Side-chain requirements for a minibinder against a FeoA domain

A binder at this site had to pair with an exposed strand edge, cover the nonpolar side chains beside it and accommodate a rim of mixed charge. The target was a FeoA domain-containing protein from Erysipelotrichaceae, and the binder a 71-residue miniprotein. All structures and mutation effects were inferred from computational predictions, and none was measured.

Target sequence: MNASEMREQQLCEVIRVHMEEADTKRLFYLGIYEGAIIRLIQKAPLQDPYLFYVQGTHLILRKQDAQRIEVKCL

Starting binder: GASVRIEFNAPAAYLKNQAGPDEIVVAYDRERGELVIAQGDAPPVIGLFRPDDPVTEEELRRIVELFRAAQ

Structure prediction before any mutation:
């Protein structure tokens, strides 16, 4: 399952980030890494981009990037 | 509600100290693919966008509305 498949307000655990190292490091510093708990807050009206909440921070990602974040929903 | 000011191609560091409590300020650095939405002392909202798939001005205005709803 990937983060683009989350339902609104669903809590999931990040399993793996399938991105190049530079992008993976950017997400790491923003709180998205293996074991992190993320919540999908909302999708924009056209279903892209996505607003997530992670570790006290709101983070906006494109659907295409959310598809590269593997999750297990709780 | 709060007024909104959008700064295209502005460094994110510029906005951290520029947003008052009644103003939402948005900085979008297209080269770095970074978006910051700031208001007063609230934690900023961070967006990451690839340079080859940038956010448009119209999308950015809608993203600000998502920020307001999340507060």

Residues below belong to the binder unless assigned to the target. Initially, I46 and L48 on the fourth strand made backbone hydrogen bonds to target H58 and I60. The following loop and a helix supplied nonpolar contacts and salt bridges. Each mutant was compared with the parent sequence, meaning the best design up to that point.

The mutant carrying F49->D and L66->M had a predicted interface worse than that of the parent sequence. On the helix, methionine reached more of the target than leucine had, but in the loop, aspartate gave up the ring's contacts with target P49, I60 and R62. Uncovering that largely nonpolar patch may have outweighed any gain.

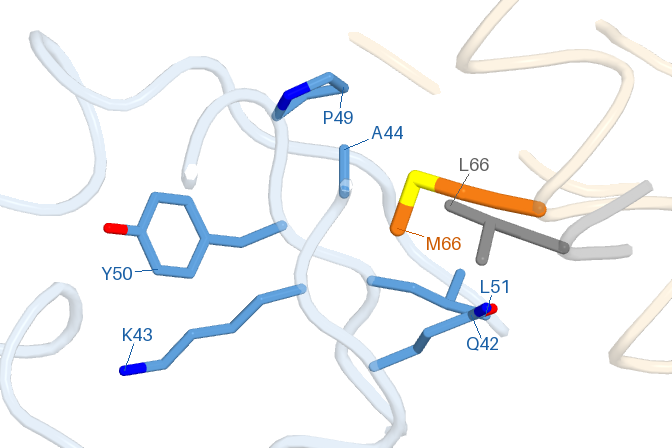
L66->M near target Q42, A44, P49 and L51, with the old side chain gray, the new one orange and target residues blue, as in all close-ups. The close-ups each come from a single predicted structure, whose polar contacts are dashed; the text counts only contacts that most of the models share.

Against the same baseline, I37->H with I46->L lowered predicted affinity. Histidine lost a marginal contact with target I60. Leucine, although an isomer of isoleucine, lost the contacts with target L30 and L59 and the backbone bond to target H58, suggesting that shape mattered on this strand.

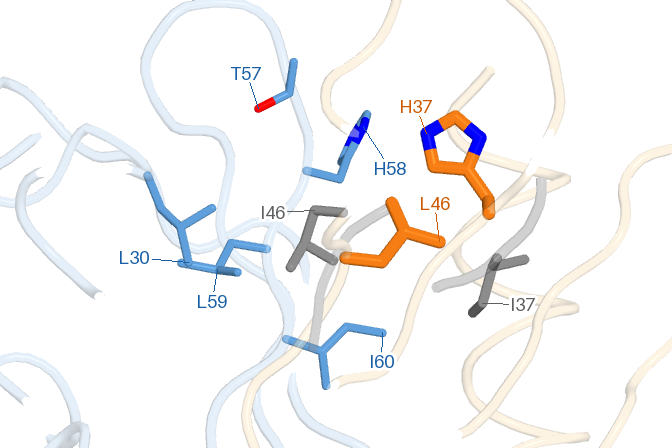
I46->L and I37->H, with target L30, H58, L59 and I60.

Modelled binding was unaltered by the helix mutations I63->V and A70->E, which were not retained. Valine still met target P49 and added I60, while glutamate extended to target I41 and H58. Extra contacts alone were evidently insufficient.

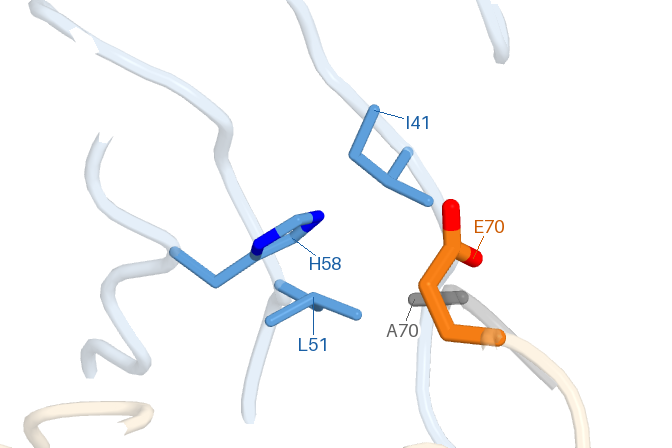
A70->E with target I41, L51 and H58.

In the mutant combining L48->Y and R50->K, the predicted interaction was preserved, and the parent sequence stayed. Tyrosine exchanged contacts with target L30 and L61 for a hydrogen bond to target D23. Lysine kept arginine's salt bridges to target D23 and D65, so either cation appeared adequate.

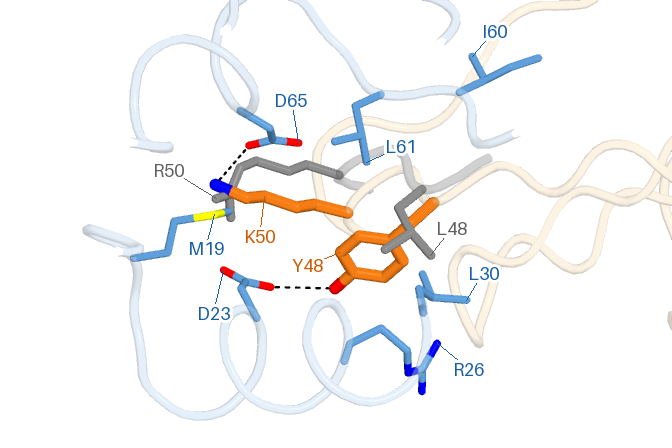
L48->Y and R50->K near target D23, R26, L30, L61 and D65.

G47->I with R50->D was predicted to leave the binder attached less tightly. Isoleucine rested against target I60, which glycine had only grazed, but two backbone bonds between the strands disappeared. Aspartate forfeited both salt bridges, as expected of an acid replacing the partner of target D23 and D65.

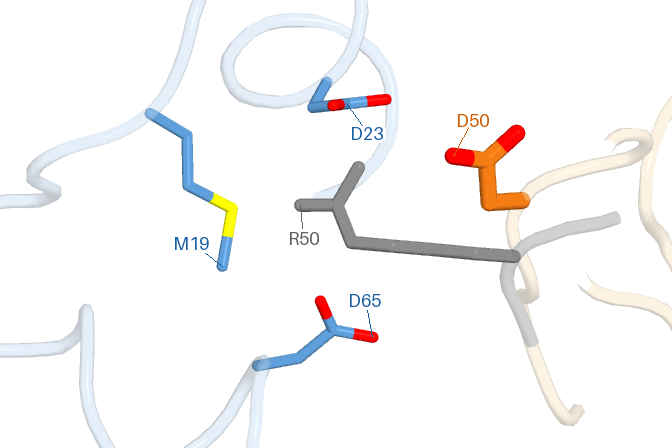
R50->D with target M19, D23 and D65.

For R32->H, E34->K and F49->I together, computed affinity stayed level, and none was adopted. Histidine kept the backbone bond to target R26, which position 34 still only brushed. Isoleucine lost most of the phenylalanine contacts, so these were apparently dispensable, weakening the explanation offered for the aspartate mutant.

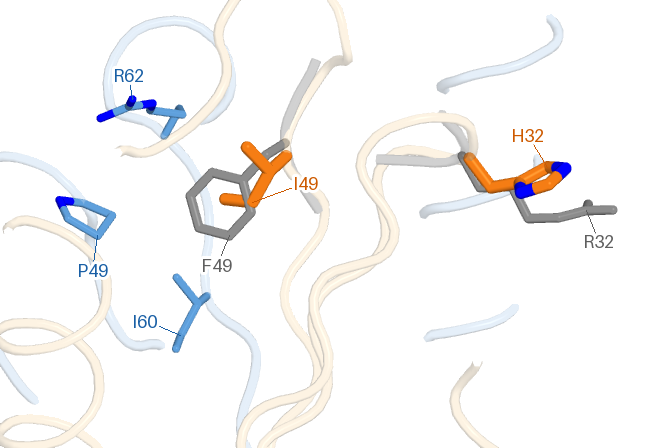
F49->I and R32->H, with target P49, I60 and R62.

The predicted interface for I37->V, F49->N and I63->R was far worse than that of the parent sequence. Valine made no lasting contact, and asparagine withdrew from the patch that phenylalanine had covered. Arginine left target P49 for I60 and brought a positive charge near target R62, a plausible source of repulsion.

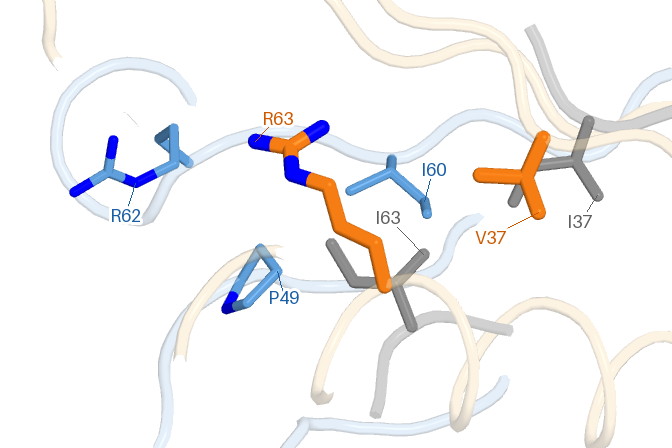
I63->R and I37->V, with target P49, I60 and R62.

R32->S with E58->D raised predicted affinity, and this mutant became the parent sequence. Serine retained the backbone bond to target R26, and neither acid at helix position 58 engaged the target. L66 gained target L51 and I60, but the contacts at the mutated positions did not explain the improvement.

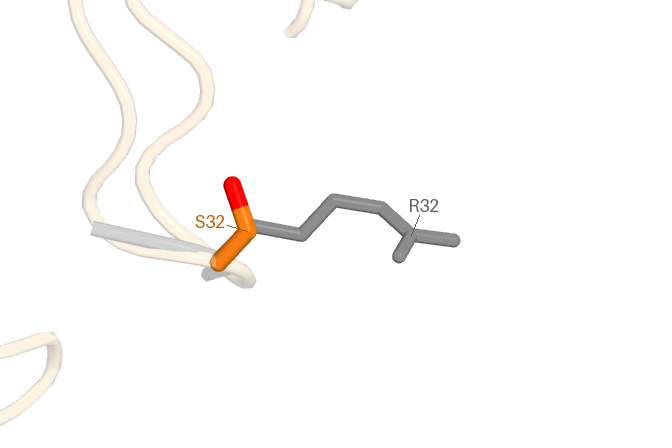
R32->S, with no target residue close enough to draw.

Modelled binding was severely impaired by I46->M, F49->Y and R62->Q. Methionine kept the strand pairing but lost target L59, tyrosine lost target P49, and glutamine only skirted target P45, against which the helix arginine had lain. Several small losses of fit may have accumulated.

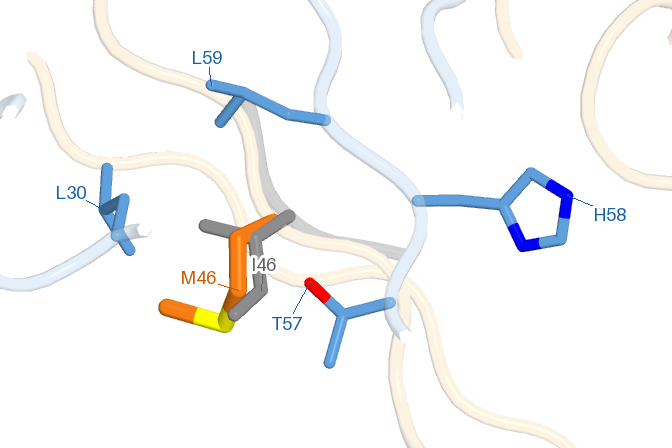
I46->M with target L30, T57, H58 and L59.

With F8->P in a loop and R68->K on the helix, the computed interaction was preserved. Neither position made steady contact with the target before or after, and the parent sequence was kept.

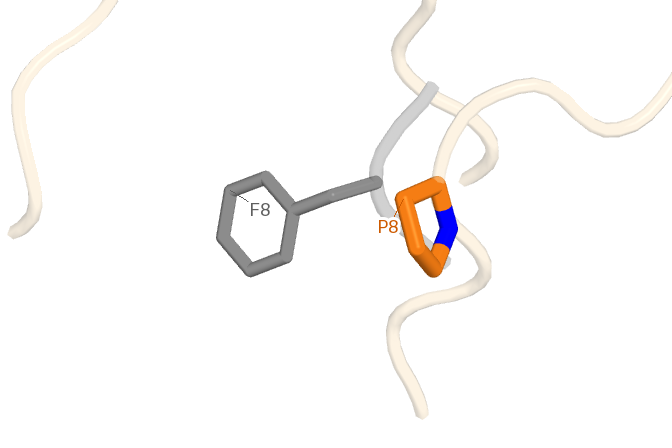
F8->P, with no target residue close enough to draw.

E7->L, G33->A and V55->P were predicted to tighten binding, and all three were carried forward. Position 7 remained off the interface and position 55 at its margin, whereas alanine on the third strand made a backbone bond to target R26, which glycine had scarcely reached. L48 also gained target L27 and L61. Alanine and proline restrict backbone motion and may have steadied the interface, although no mutation was tested alone.

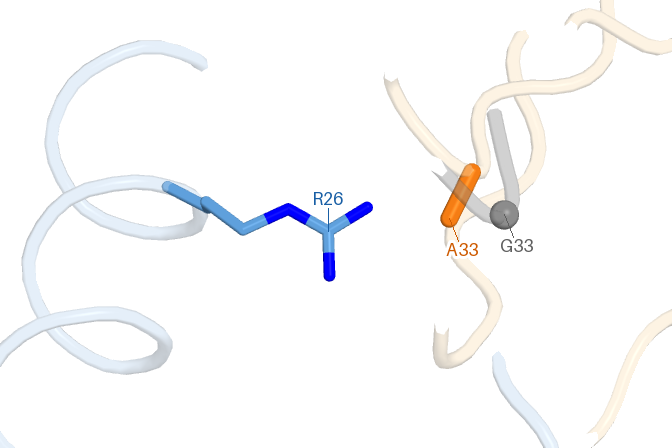
G33->A beside target R26.

For A33->E with P54->L, predicted affinity remained level, leaving the parent sequence in place. Glutamate traded the backbone bond for a salt bridge with target R26 but also approached target D23, so attraction and repulsion perhaps cancelled. Leucine kept the loop's backbone bond to target R62.

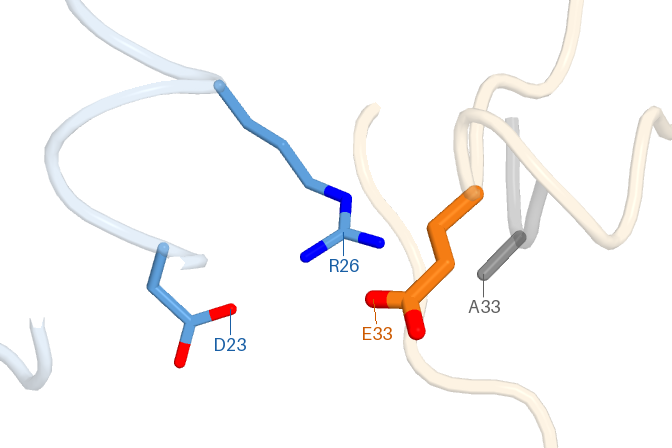
A33->E with target D23 and R26.

The loop mutations A2->P, G20->P and S32->R gave a predicted interface comparable to that of the parent sequence and were not kept. Positions 2 and 20 stayed clear of the target. Position 32 retained its backbone bond to target R26, and the tolerated return of arginine suggested that serine was not essential.

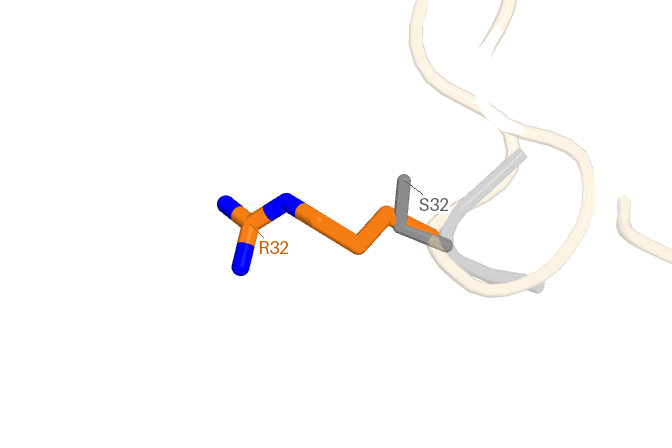
S32->R, with no target residue close enough to draw.

F8->P with A70->L increased predicted affinity and supplied the next parent sequence. Proline again made no contact, while leucine, near the helix end, lay against target L51 and H58, where alanine had hardly reached. Because F8->P had appeared in a neutral mutant, leucine was the likelier cause. Its nonpolar bulk plausibly suited this surface better than the glutamate tried earlier.

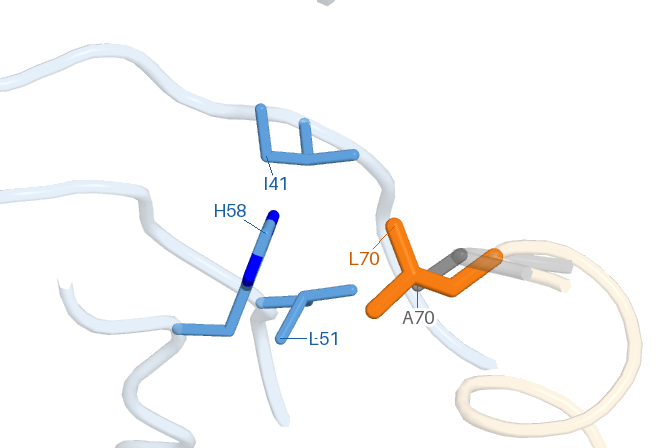
A70->L with target I41, L51 and H58.

Modelled binding improved with G20->P and P51->Y, and both were retained. Position 20 remained away from the target, and its proline had previously featured in a neutral mutant. Tyrosine turned a glancing loop contact with target R26 into a firm one, the probable source of the gain, since aromatic rings associate favorably with arginine.

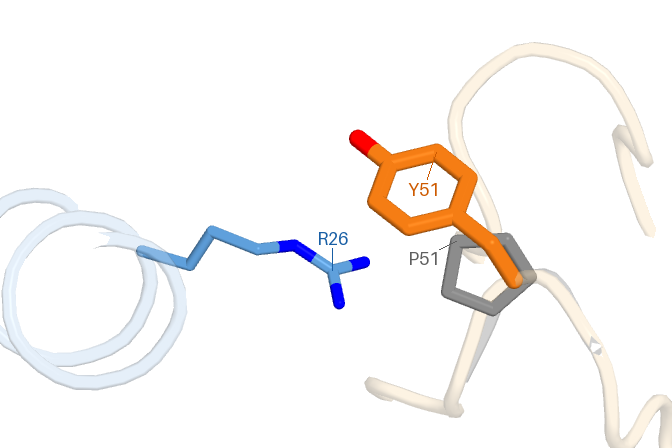
P51->Y beside target R26.

In the mutant bearing D53->W and E59->Y, the predicted interaction was greatly weakened. Both acids, one in the loop and one on the helix, had formed salt bridges with target R62. Tryptophan made no steady contact, and although tyrosine met target P49 and R62, its ring apparently could not compensate for the lost charge pairing.

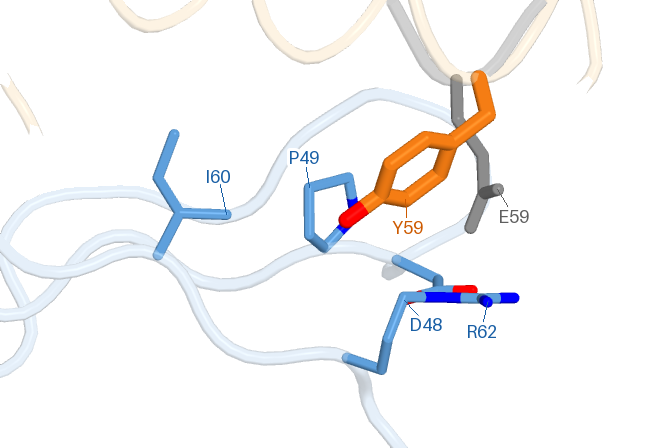
E59->Y with target D48, P49, I60 and R62.

I46->F with I63->M was expected to leave binding much looser. Methionine kept isoleucine's contacts with target P49 and I60, but phenylalanine met target T57 instead of L59. Backbone bonds from L48 to target I60 and from S32 and A33 to target R26 vanished, suggesting that the ring displaced the neighboring backbone.

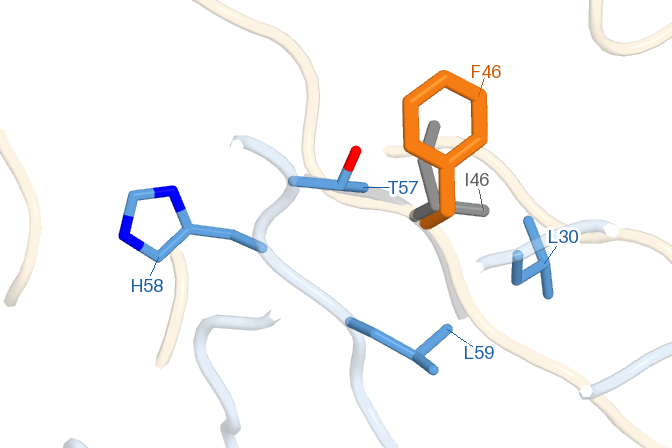
I46->F with target L30, T57, H58 and L59.

For the helix mutations R62->F and A69->P, computed affinity fell. Phenylalanine touched target A44 and P45 but could not reproduce arginine's hydrogen bonds to the backbone of target P45 and D48. Proline lost a faint contact with target Q42 and may also have disturbed the helix.

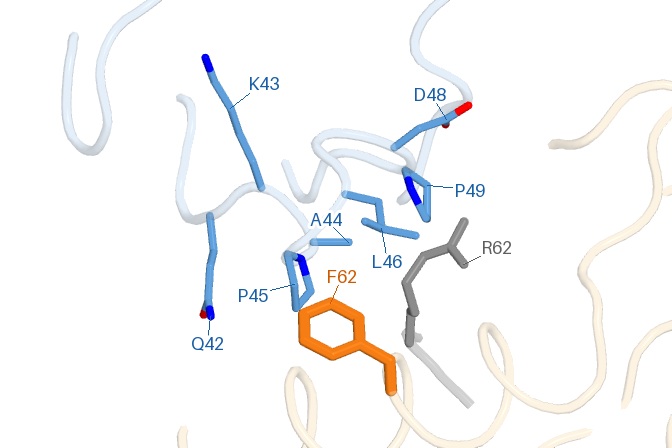
R62->F near target A44, P45, L46 and D48.

The best design overall was therefore the mutant that introduced G20->P and P51->Y, which also inherited E7->L, F8->P, R32->S, G33->A, V55->P, E58->D and A70->L. Its interface was predicted with confidence and was computed to be far better than the starting one.

Final binder: GASVRILPNAPAAYLKNQAPPDEIVVAYDRESAELVIAQGDAPPVIGLFRYDDPPTEDELRRIVELFRALQ

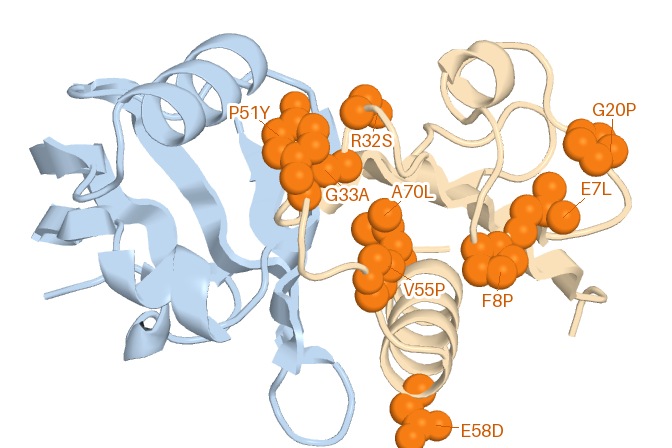
The final complex, with the target pale blue, the binder pale orange and side chains differing from the start shown as orange spheres.

Taken together, the predictions favored a strand paired with target H58 and I60, with isoleucine at position 46 and leucine, or possibly tyrosine, at 48. Around it they favored a cation at 50 for target D23 and D65, acids at 53 and 59 for target R62, and arginine at 62 for the backbone of the target loop. Aliphatic residues at 63, 66 and 70 suited the patch around target P49, L51 and I60, an aromatic ring at 51 suited target R26, and position 49 did best with phenylalanine or isoleucine. Because mutations were always combined, the cautions are provisional, but the predictions argued against replacing I46, placing polar groups at 49, putting arginine at 63, reversing the charge at 50, or exchanging the interface's charged side chains for aromatic bulk.